Engineer: The target is a heavy-metal-associated domain-containing protein from Microbacterium.

Target sequence: MSQFTFEVTGMTCEHCEHAVGSELSRLPGVQNVAADAATGRVSVTHDLPVDRSSWEAAVSEAGYKVGSWPVSHDA

Starting antibody Fv, numbered sequentially along each chain: VH: EVQLQQPGPVLVKPGASVRMSCKASGYTFTSYYMNWVKQSHGKSLEWIGIISPKLGLAKYNQKFKGKATLTVDTSSSTAYMELNSLTSEDSAVYYCTREPSRRETGPYIDYWGQGTSVTVSS VL: DVVLTQTPLSLPVNIGDQASISCKSTKSLLYSKSINYLDWYLQKPGQSPQLLIYLASNRYSGVPDRFSGSGSGTDFTLKISRVEAEDLGVYYCFQTLVIFTFGSGTKLEIK

Analyst: All structures and binding changes here come from a model's predictions, not from measurements.

Engineer: What does VH R102->T + VL K33->H do in round 1?

Analyst: Predicted affinity is far lower. In the parent sequence, VH R102 in CDR-H3 lies along target A19, S22 and E23 and hydrogen-bonds to H15, H18 and E23, while the VL K33 backbone bonds to target E14. The variant cannot be placed reliably. Threonine may lack the reach, but the two effects are inseparable.

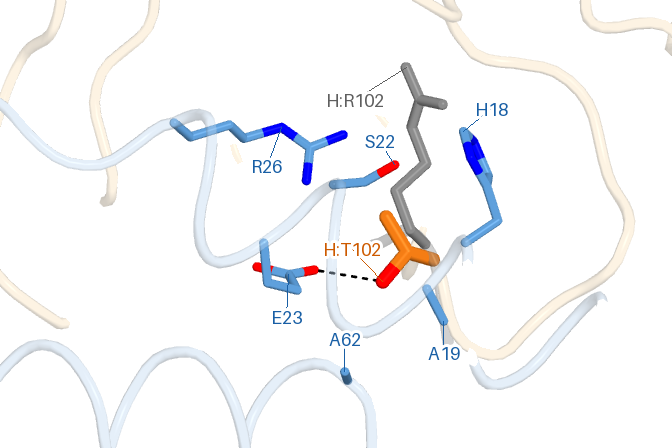
VH R102->T near target H18, S22 and E23, with the old side chain gray, the new one orange and target residues blue. These views use one predicted model apiece and draw its polar contacts as dashes; the text follows the consensus of the predictions, so the two can differ.

Engineer: Round 2 is VH L57->Y + VH K59->R, in CDR-H2.

Analyst: This is expected to be a much weaker binder, with no dependable binding geometry. VH L57 rests against target P28, and VH K59 donates hydrogen bonds to the backbone of target S25 and V30. Arginine keeps the charge, but its broad tip may not fit where lysine's compact amine does. Tyrosine could also crowd P28.

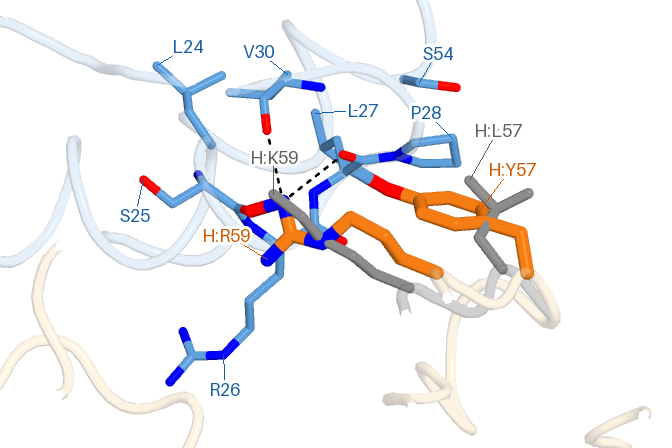
VH L57->Y + VH K59->R beside target S25, P28 and V30.

Engineer: And VH A58->Y + VH T105->S in round 3?

Analyst: The pair is computed to be strongly unfavorable. VH A58 only grazes target P28, while VH T105 touches target H15 and bonds to it through its backbone. With the variant's placement uncertain, either the added ring or the lost methyl could be responsible.

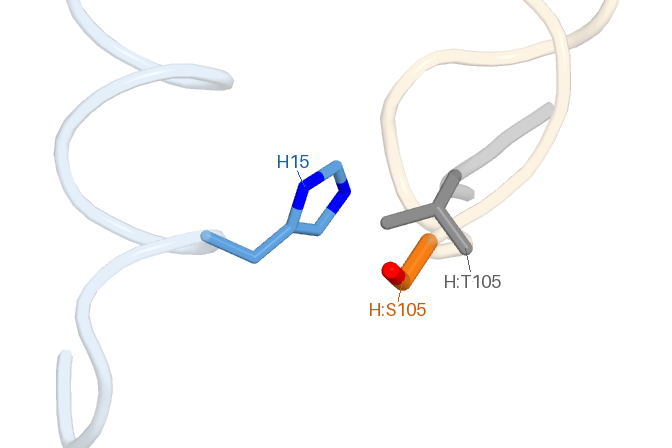
VH T105->S next to target H15.

Engineer: Round 4 tries VH L57->Q + VL F100->N.

Analyst: Predicted affinity is much lower, and no credible complex emerges. Both edits make a hydrophobic side chain polar, one against target P28 and one, in CDR-L3, at the fringe of target R26. Losing nonpolar cover at either site plausibly costs binding.

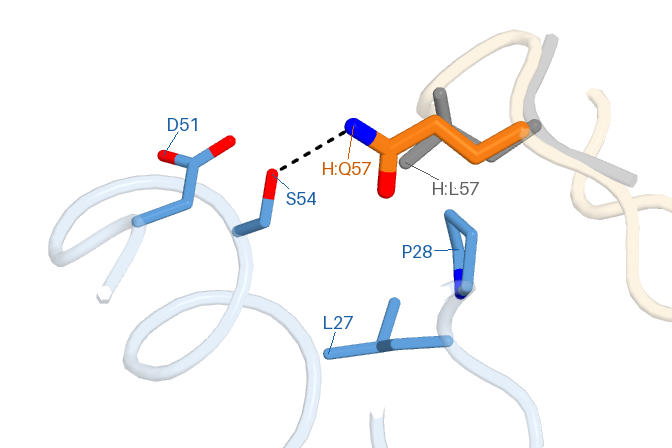
VH L57->Q near target L27 and P28.

Engineer: What about VH I50->W alone, in round 5?

Analyst: It is expected to be a far weaker binder. VH I50 sits against target R26, which also forms a salt bridge with VH E99. Tryptophan can stack with arginine, but here the model finds no convincing arrangement, suggesting too little room for the ring.

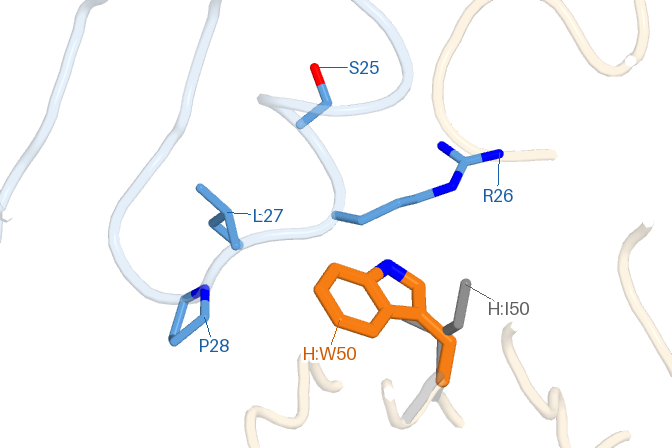
VH I50->W overlaid on the parent's pose, near target R26 and P28.

Engineer: Round 6 pairs VH S101->R + VL Y31->D.

Analyst: Predicted affinity is sharply lower, and the docking becomes unreliable. VH S101 hydrogen-bonds to target E61, and VL Y31 lies against target E17 and H18. Arginine complements E61 in charge but may be too large, while aspartate could repel E17.

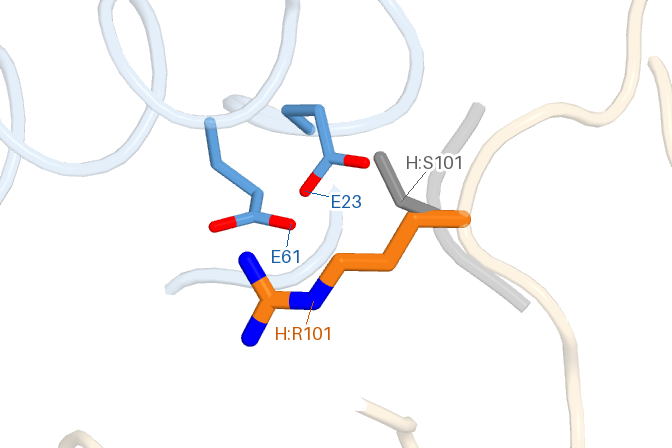
VH S101->R overlaid on the parent's pose, near target E23 and E61.

Engineer: How does round 7 go, with VH R102->Q + VH T105->L?

Analyst: It is computed to be unfavorable. VH Q102 keeps a backbone bond to target H15 but gives up arginine's contacts with H18, A19, S22 and E23. VH L105 still touches H15 without bonding to it, and the VH S101 side-chain bond to target E61 disappears. Small gains elsewhere apparently do not compensate.

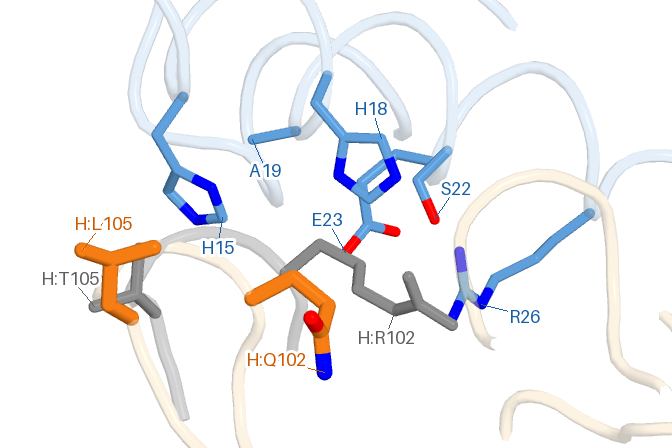
VH R102->Q + VH T105->L beside target H15, H18 and E23.

Engineer: Round 8 brings VL Y31->V + VL I99->N.

Analyst: Predicted affinity is higher, so both edits enter the parent sequence. VL N99 hydrogen-bonds to Q31 on a target strand, where isoleucine only skimmed S25 and R26. VL V31 leaves target E17 and H18 and just brushes E14, while VL I35 and VL Y37 make new contacts with H18. The amide pairing and this rearrangement may both help, despite lost CDR-H3 contacts with target H15 and A19.

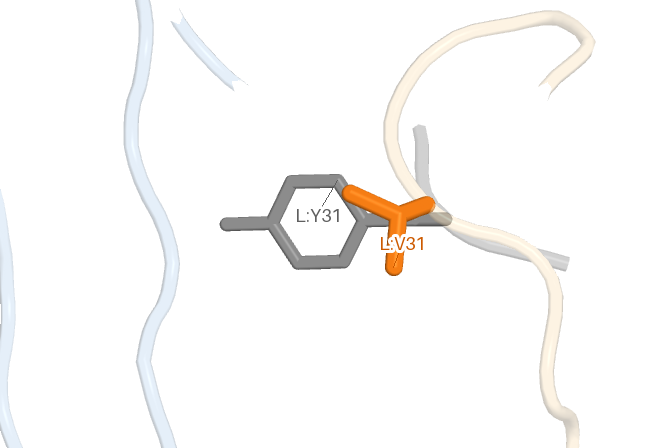
VL Y31->V with the old binder overlaid on the new pose and no target residue near enough to draw.

Engineer: What follows from VH Y108->R + VL S34->G in round 9?

Analyst: A much weaker binder is expected, with no trustworthy placement. VH Y108 touches and hydrogen-bonds to target H18, and VL S34 holds target E14 through backbone and hydroxyl. Arginine brings positive charge near target R26, while glycine removes the hydroxyl and may loosen CDR-L1.

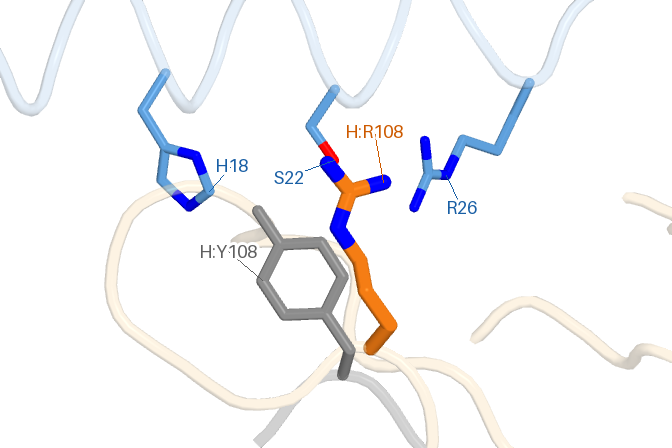
VH Y108->R overlaid on the parent's pose, near target H18, S22 and R26.

Engineer: Round 10 combines VH Y108->R + VL L97->R.

Analyst: This is computed to be highly unfavorable, and the complex is unresolved. VL L97 has only a glancing contact with target S25. The shared loss of the VH Y108 ring against target H18 could explain both rounds, though that edit never appears alone.

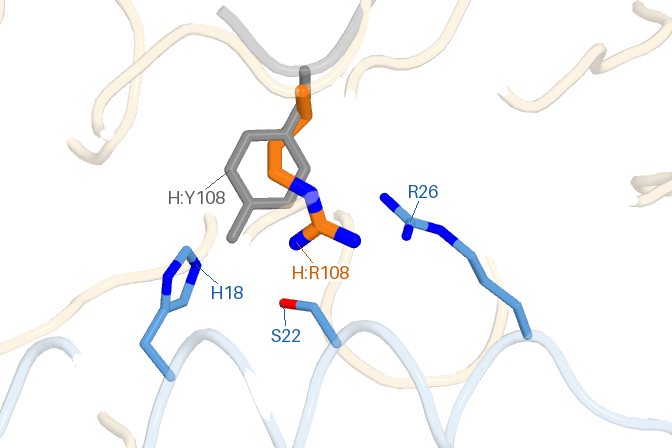
VH Y108->R beside target H18, S22 and R26.

Engineer: And VH R102->D by itself in round 11?

Analyst: Predicted affinity is lower. In the current parent sequence, VH R102 bonds to target E23 through its backbone. Aspartate makes no lasting contact, and the VH S101 bond to target E61 is lost. Threonine, glutamine and aspartate all lack arginine's length and positive charge, which may suit this acidic patch, but only aspartate is tested singly.

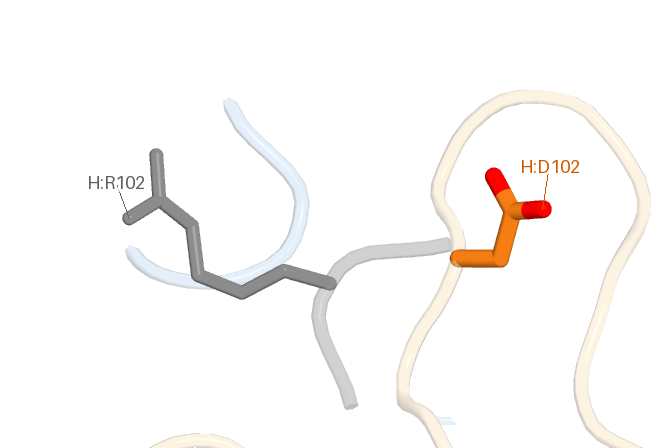
VH R102->D with the old binder overlaid on the new pose and no target residue within drawing range.

Engineer: Round 12 is VH A58->M + VH K59->F.

Analyst: The variant is expected to be a far weaker binder and has no settled pose. VH K59 now lies along target R26, L27 and P28 while bonding to the S25 and V30 backbone, bonds that phenylalanine cannot donate. Methionine also adds bulk near P28, so the cause is ambiguous.

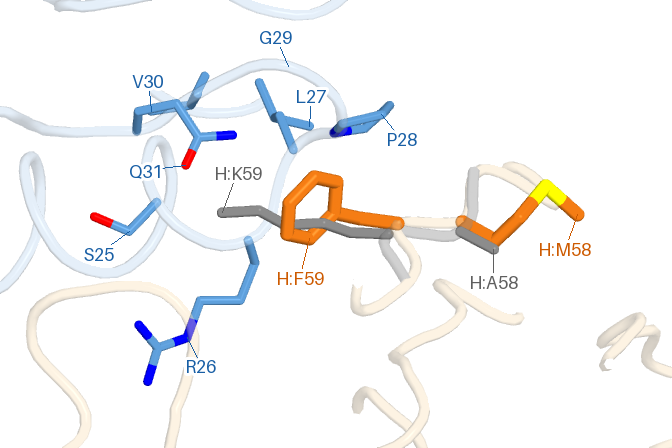
VH A58->M + VH K59->F overlaid on the parent's pose, along target S25 to Q31.

Engineer: What does VH P107->Y do in round 13?

Analyst: It is computed to be favorable and joins the parent sequence. Proline has no consistent target contact, whereas tyrosine lies along the helix at target H18, A19, S22 and E23 and hydrogen-bonds to E23. VL L55 also reaches H18. Covering this helix face seems to outweigh the lost bonds from VH S101 to target E61 and VH R102 to E23.

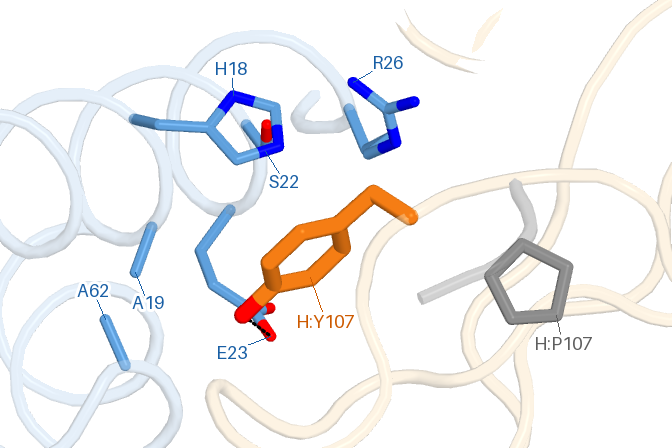
VH P107->Y with the old binder overlaid on the new pose, beside target H18, A19, S22 and E23.

Engineer: Round 14 tests VL S34->E.

Analyst: Predicted affinity is about the same, so serine stays. Glutamate gives up the hydrogen bonds to target E14 and touches it instead, placing like charges together. That would normally cost something, and the contacts do not explain the tolerance.

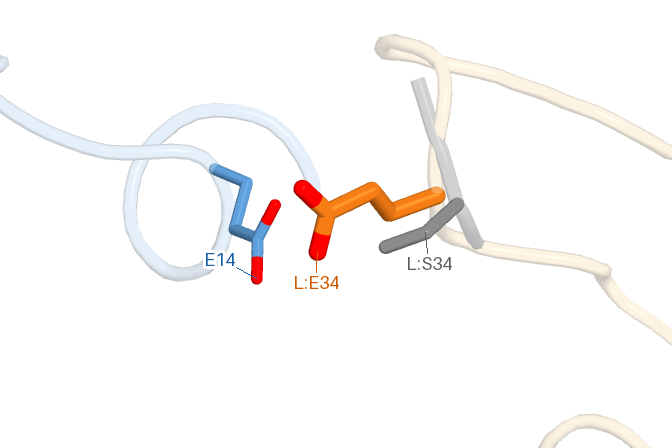
VL S34->E next to target E14.

Engineer: How about VL S32->V + VL Y37->E in round 15?

Analyst: This is expected to be a stronger binder, and both edits carry forward. VL V32 trades a hydrogen bond to target E17 for close contact with E14 and E17, perhaps covering their nonpolar stems. VL E37 touches and bonds to target H18 as tyrosine does, and a carboxylate may suit histidine better. VH Y107 loses touch with H18. Neither edit can be credited separately.

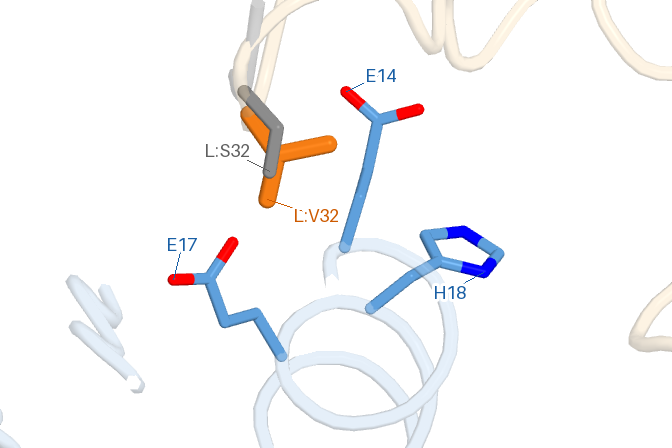
VL S32->V near target E14, E17 and H18.

Engineer: Round 16 takes VL S34->E + VL F100->N.

Analyst: Predicted affinity is lower. VL E34 loses its hold on target E14, as do VL K33 and VL I35, and VL N100 lacks phenylalanine's contact with target R26. Round 14 points suspicion at the lost ring, but the parent sequence has changed since then, so glutamate may matter too.

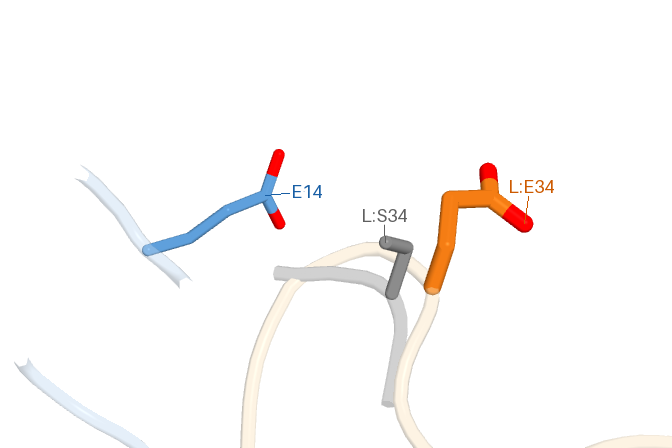
VL S34->E beside target E14.

Engineer: And VH I50->P in round 17?

Analyst: The edit is computed to be very unfavorable, leaving the binding mode uncertain. Proline removes the isoleucine that meets target R26 and may distort the local backbone. Taken with tryptophan, this suggests a site sensitive to shape.

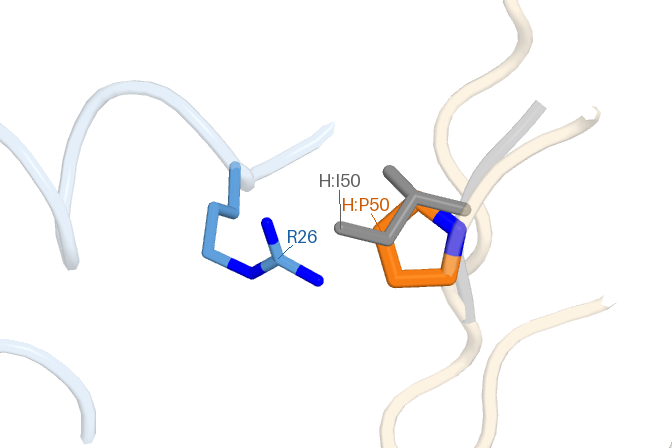
VH I50->P beside target R26.

Engineer: Which design comes out best overall?

Analyst: The round 15 design, carrying VH P107->Y + VL Y31->V + VL S32->V + VL Y37->E + VL I99->N. Its predicted affinity is far higher than the starting antibody's, and its interface is confidently modelled.

Final sequences: VH: EVQLQQPGPVLVKPGASVRMSCKASGYTFTSYYMNWVKQSHGKSLEWIGIISPKLGLAKYNQKFKGKATLTVDTSSSTAYMELNSLTSEDSAVYYCTREPSRRETGYYIDYWGQGTSVTVSS VL: DVVLTQTPLSLPVNIGDQASISCKSTKSLLVVKSINELDWYLQKPGQSPQLLIYLASNRYSGVPDRFSGSGSGTDFTLKISRVEAEDLGVYYCFQTLVNFTFGSGTKLEIK

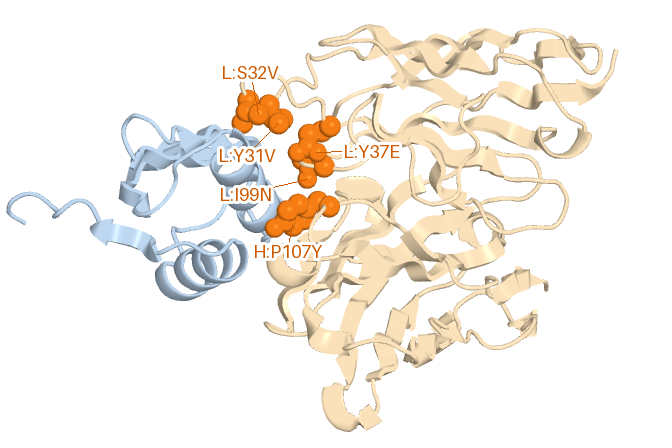
The whole final complex, with the target pale blue, the binder pale orange and side chains that differ from the start as orange spheres.

Engineer: What does this target want from a binder?

Analyst: The predictions favor enclosing target R26 with an acid at VH E99, a medium aliphatic side chain at VH I50 and rings at VH Y33, VH Y107 and VL F100. The clearest single gain is tyrosine at VH 107, spanning the helix and bonding to target E23. The adjoining target loop suits VH K59 for backbone bonds and VH L57 against P28. Target E61 is met by VH K54, VH S101 and VH R102.

On the light chain, the predictions favor valines at VL 31 and 32, an acid at VL 37 for target H18 and an amide at VL 99 for target Q31, though these come only in pairs. They disfavor tryptophan or proline at VH 50 and aspartate at VH 102. Less certainly, they argue against adding bulk at VH 58, replacing VH K59 or VH Y108, and making VH L57 or VL F100 polar.